# Side-chain requirements of a minibinder directed at a DinB family protein

A surface that mixes aromatic rings with polar and charged groups poses a chemical problem: a binder must cover the rings while compensating for the water it displaces from their neighbours. The target here, a DinB family protein from Spirochaetales, presents such a surface, with histidines, tryptophans and charges of both signs. All structures and binding effects described are computed, and none is measured.

Target sequence: MISEPKVYEEQIESFFEMMERYAPVSGVVLNSDAWSLKEMVGHLIDSASNNHQRFIRLQTEKELRFPPYDAESWKTISHAQSCDYSCLITLWKSYNLYLLHIIKNADPKSLSNVWISEKGEKPLDSIIEDFFRHLEWHRELFLKRAAEIEAAGQPGNS

Starting minibinder, 65 residues: SAYDKFTPRQRREAREIMRDWAGEGLSFDEFLALMRETMGASDDPSDSLDDFTTDDLRALYEALR

Each design carries one substitution in the binder and is compared with the parent, meaning the best design up to that point.

## The C-terminus

The first design changes arginine 65 to leucine. The arginine ends the binder chain and forms a salt bridge with target Asp70. Predicted binding is judged equivalent to that of the parent, and arginine stays. Leucine still rests against Asp70, which suggests that the charge pair contributes little in this background.

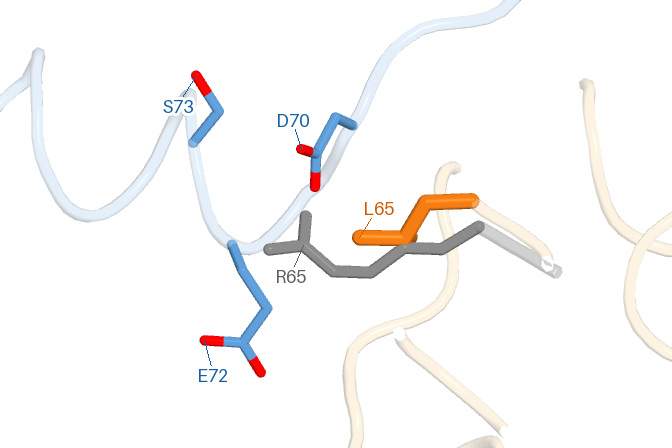
Arginine 65 (gray) to leucine (orange), with target Asp70, Glu72 and Ser73 in blue. Only one of the repeated predictions is pictured each time, with dashes for its possible hydrogen bonds; the text follows the consensus of the predictions, so the two can differ.

## The junction of helices 1 and 2

Glutamate 24 to aspartate shortens a side chain at the end of helix 1 that hydrogen bonds to target Ser47, Asn51 and His134. The modelled interface is likely better than the parent's, and Asp24 is carried forward. Aspartate bonds to target His134 and His138, while its backbone engages Ser47 and Tyr69. The backbone of binder Gly25 also reaches target His43, so the shorter acid may let this turn sit closer.

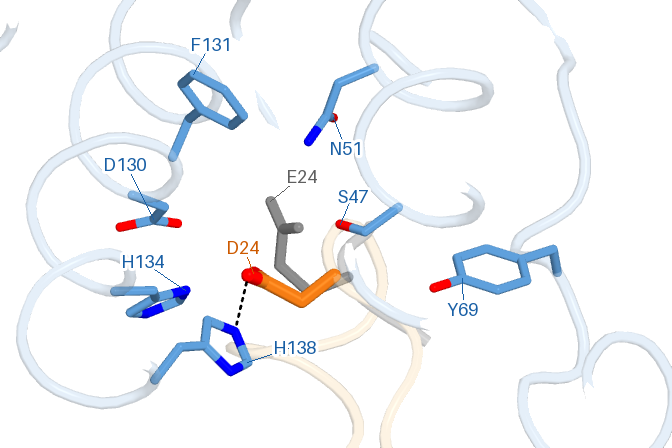
Glutamate 24 to aspartate, with target Ser47, Asn51, Tyr69, His134 and His138.

Serine 27 to arginine alters a loop residue lying against target Trp35. In the prediction, this is a setback. Arginine touches both Trp35 and Met40 of the target, but binder Asp24 loses its bond to target His138. A long cationic side chain may disturb the seating of the loop.

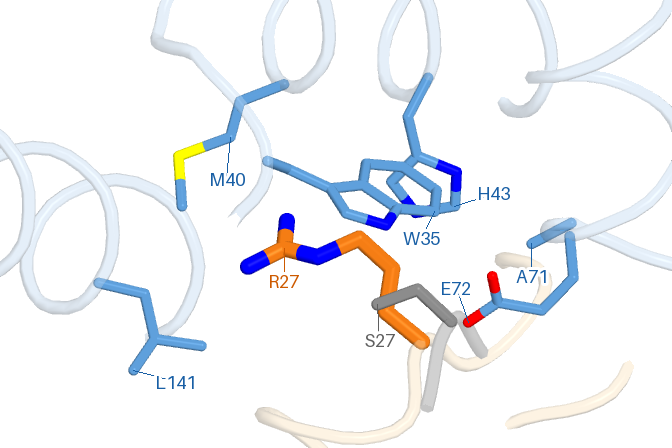
Serine 27 to arginine, with target Trp35, Met40 and His43.

Aspartate 24 to proline replaces the carboxylate that bonds to target His134 and His138. This form is expected to perform far worse than the parent. The backbone bonds to target Ser47 and Tyr69 survive, but both histidine bonds disappear, as does the link from binder Gly25 to target His43. The missing polar group and proline's restricted backbone probably both contribute.

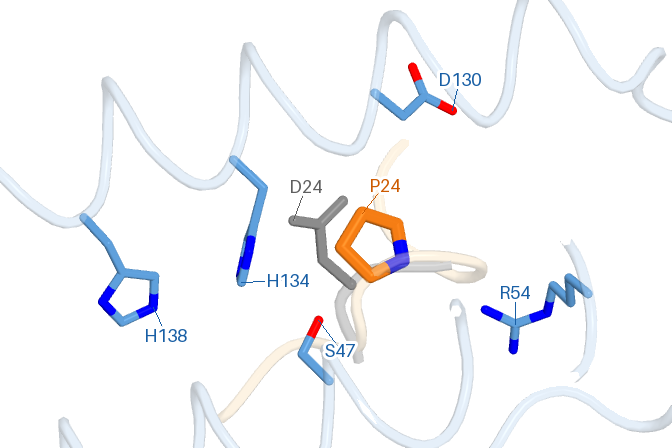
Aspartate 24 to proline, with target Ser47, His134 and His138.

Glutamate 30 to methionine changes a helix 2 residue that hydrogen bonds to target His43 and His138 and leans on Trp137. Computed binding is judged better, and Met30 joins the parent. Methionine lies against target His134 and Trp137, and binder Trp21 gains target Asp130 and Arg133 while leaving Trp137. Several hydrogen bonds are lost, including that from binder Asp24 to target His138. A flexible nonpolar chain plausibly suits these rings better than a carboxylate, which is costly to strip of water.

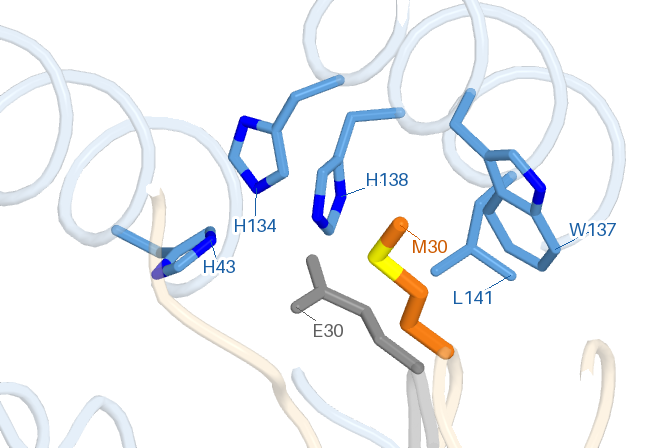
Glutamate 30 to methionine, with target His43, His134, Trp137 and His138.

## The end of helix 1 and the adjoining loop

Tryptophan 21 to phenylalanine shrinks a ring that contacts target Asp130, Arg133 and His134. The predicted interface is likely equal to that of the parent, which keeps tryptophan. Phenylalanine retains Arg133 and His134, and binder Met30 gains target His138 and Leu141. A smaller nonpolar ring thus appears sufficient.

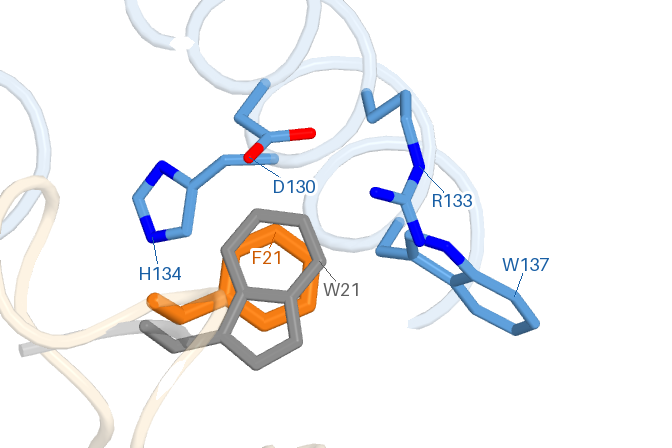
Tryptophan 21 to phenylalanine, with target Asp130, Arg133, His134 and Trp137.

Leucine 26 to tyrosine enlarges a loop residue that only grazes target Ala71. The computed result is a large setback. Tyrosine meets target Tyr69, Asp70 and Lys119, and forms a main-chain hydrogen bond with Ala71. However, binder Gly25 loses its bond to target His134, suggesting that the ring is accommodated by drawing the loop out of place.

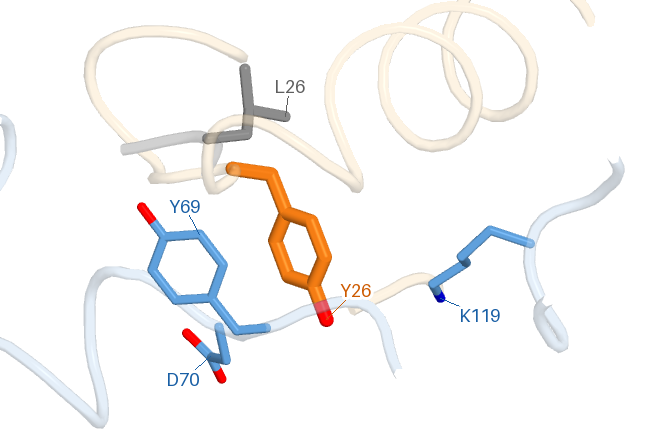
Leucine 26 to tyrosine, with target Tyr69, Asp70 and Lys119.

Tryptophan 21 to tyrosine returns to the ring beside target Asp130, Arg133 and His134. This form is predicted to perform worse than the parent. Of those three partners, tyrosine keeps only His134. Because phenylalanine is tolerated, the hydroxyl is a more likely cause than the reduced ring size.

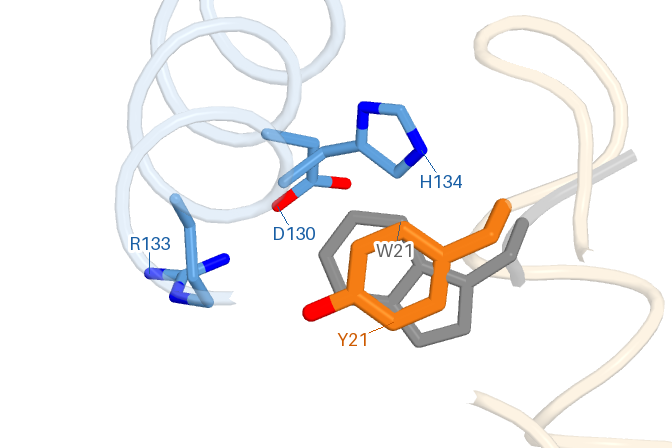
Tryptophan 21 to tyrosine, with target Asp130, Arg133 and His134.

Alanine 22 to glutamate extends a helix 1 residue that touches target Lys119 and shares a main-chain hydrogen bond with Tyr69. Modelled binding is judged better, and Glu22 is carried forward. Glutamate lies along target Pro68, Trp115 and Lys119 and hydrogen bonds to Ser117, although the Tyr69 bond is gone. Its methylene groups probably supply packing while its tip finds a polar partner. Elsewhere, binder Met30 reaches target Leu141, and binder Tyr61 bonds to target Glu72.

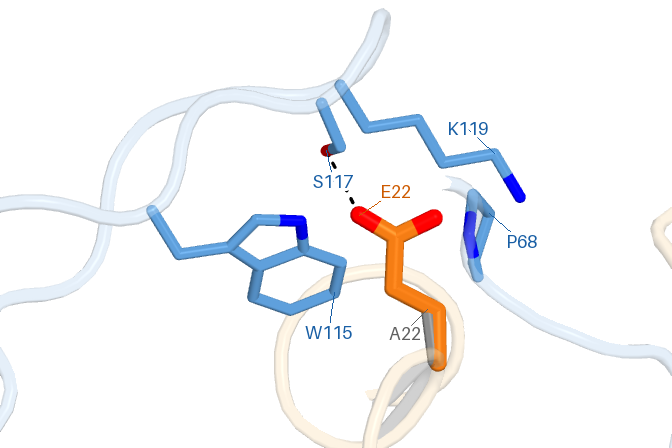
Alanine 22 to glutamate, with target Pro68, Trp115, Ser117 and Lys119.

Methionine 18 to valine affects a helix 1 position with no persistent target contact. The computed interface is likely worse than the parent's. Valine touches target Lys119, which also forms a salt bridge with binder Glu22, but helix 2 loses contacts with target Trp137 and Leu141. Beta-branched residues favor helices less than methionine does, so the cost may arise within the binder.

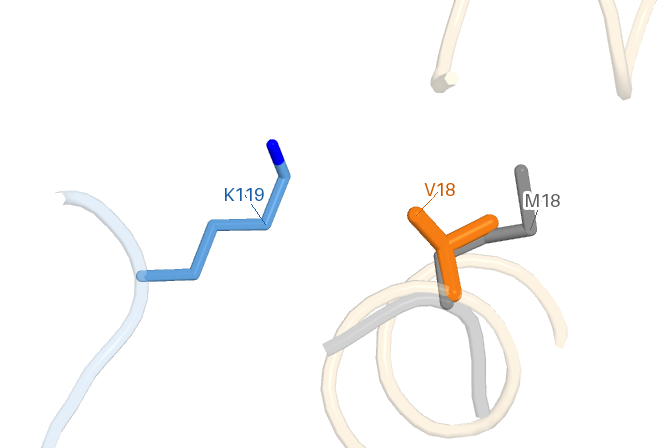
Methionine 18 to valine, with target Lys119.

Aspartate 24 to glutamate restores the starting residue. In this parent, the aspartate side chain bonds to target Asn51 and rests on His134, near the like charge of Asp130. The prediction amounts to a setback. Glutamate bonds to target Ser47 and Asn51, but binder Gly25 releases target His134. In agreement with the earlier comparison, the extra methylene seems to fit this turn less well.

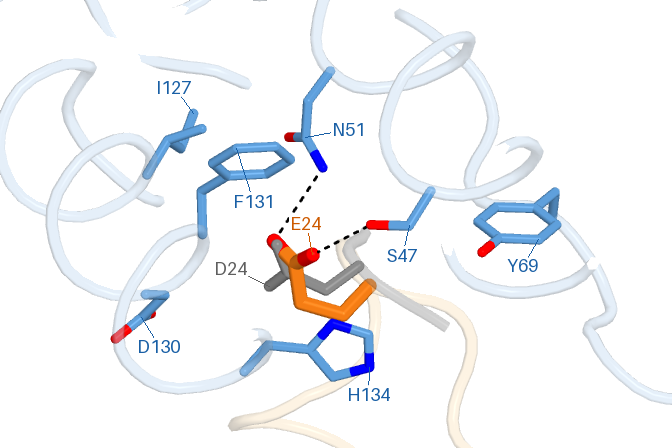
Aspartate 24 to glutamate, with target Ser47, Asn51, Tyr69, Asp130 and His134.

## Helix 2 and the preceding loop

Alanine 33 to glutamine lengthens a helix 2 side chain that sits against target Trp137. This form is expected to bind less well than the parent. Glutamine keeps that contact, but binder Asp29 and Met30 both leave target Leu141. The added bulk may hold the helix away from the surface.

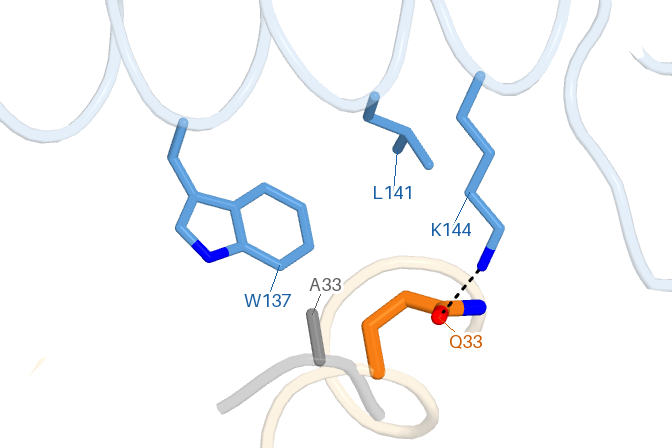
Alanine 33 to glutamine, with target Trp137, Leu141 and Lys144.

Glycine 25 to leucine adds a side chain where the loop backbone bonds to target His134. Predicted binding is judged far worse. The binder shifts on the target, with leucine touching target Asp70 and making main-chain bonds to Tyr69 and Ala71. Binder Glu22 loses target Pro68 and Ser117, and binder Asp20 loses target Lys122. The parent's arrangement probably lacks room for leucine, or needs a backbone conformation that favors glycine.

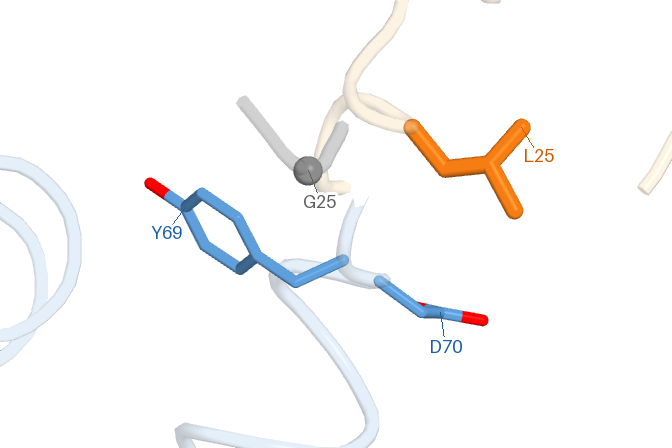
Glycine 25 to leucine, with the parent superimposed on the new pose beside target Tyr69 and Asp70.

## The rim of the interface

Arginine 65 to tyrosine replaces the terminal residue, which now pairs with target Asp70 and touches Glu72. The modelled interface is likely far worse than the parent's. Tyrosine contacts Asp70, while helix 2 loses contacts with target Trp137 and Leu141. Leucine gives up the same salt bridge without penalty in an earlier parent, so charge alone is a doubtful cause, and the local contacts do not explain the size of the effect.

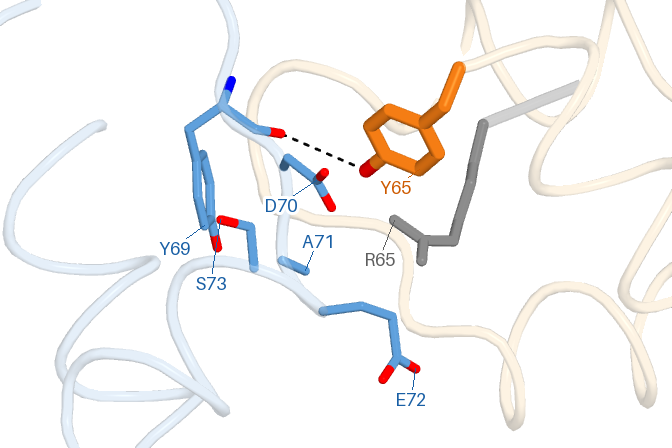
Arginine 65 to tyrosine, with target Tyr69, Asp70 and Glu72.

Serine 27 to alanine removes the hydroxyl from the loop residue beside target Trp35. The computed outcome is a setback. Alanine still touches Trp35, although binder Met30 loses target Leu141. Together with the arginine result, this suggests a preference for a small polar residue, but no hydrogen bond to the target accounts for it.

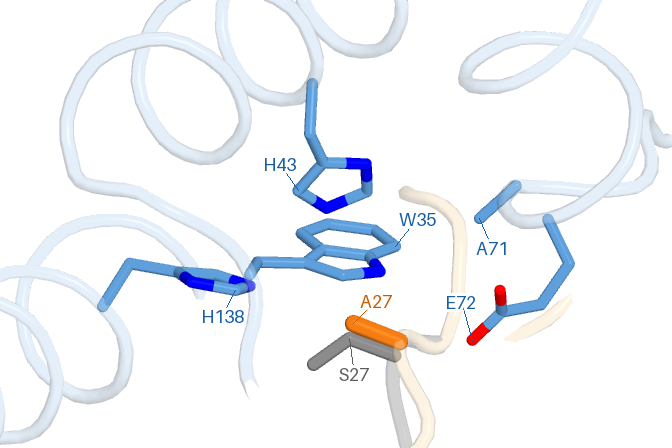
Serine 27 to alanine, with target Trp35, His43 and Glu72.

Arginine 19 to lysine exchanges one cation for another where helix 1 meets target Lys119. This form is predicted to perform worse than the parent. Lysine preserves that contact, but binder Ala33 leaves target Trp137 and binder Tyr61 loses its bond to target Glu72. These distant losses may reflect a small change in seating whose cause is not evident.

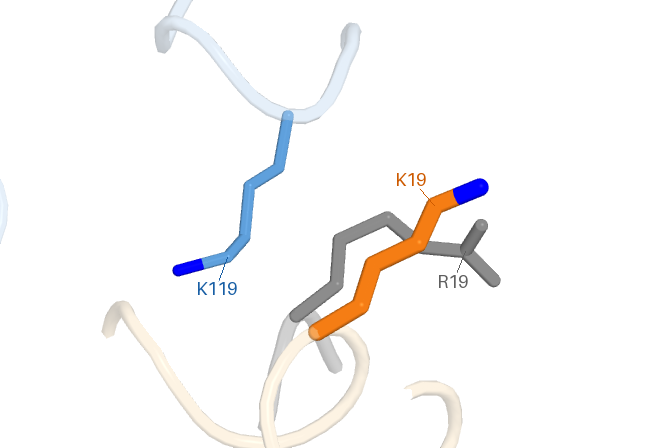
Arginine 19 to lysine, with target Lys119.

## The interface as a whole

The best design combines glutamate 24 to aspartate, glutamate 30 to methionine and alanine 22 to glutamate. It is predicted to bind far better than the starting design, and its interface is modelled with confidence.

Final sequence: SAYDKFTPRQRREAREIMRDWEGDGLSFDMFLALMRETMGASDDPSDSLDDFTTDDLRALYEALR

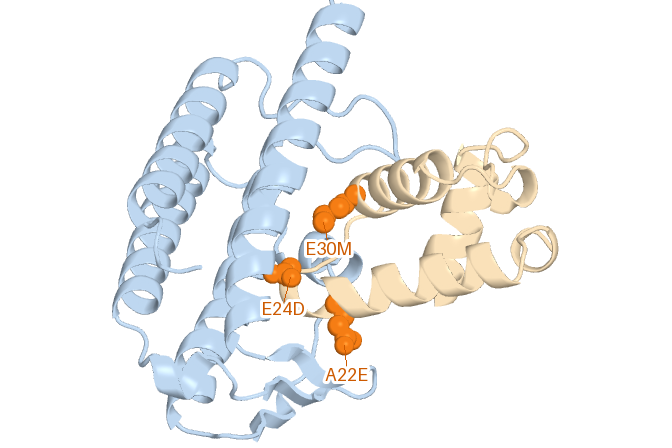
The final complex, with the target in pale blue, the binder in pale orange and the substituted Glu22, Asp24 and Met30 as orange spheres.

The predictions favor a binder that sets a compact turn against target Ser47, Asn51 and His134, with a short acid at position 24 and glycine at 25. Just before the turn, they favor glutamate at 22, reaching target Trp115 and Ser117, tryptophan or phenylalanine at 21, arginine over lysine at 19 and methionine over valine at 18. On helix 2, methionine at 30 and a small residue at 33 suit the patch formed by target Trp137 and Leu141. At the rim, serine is preferred at 27, and arginine is retained at 65.

The predictions disfavor proline at 24, tyrosine at 21 or 65, and added bulk at loop positions 25 to 27. Larger loop residues make new contacts, but apparently at the expense of the hydrogen bonds that seat the turn against the target's histidines.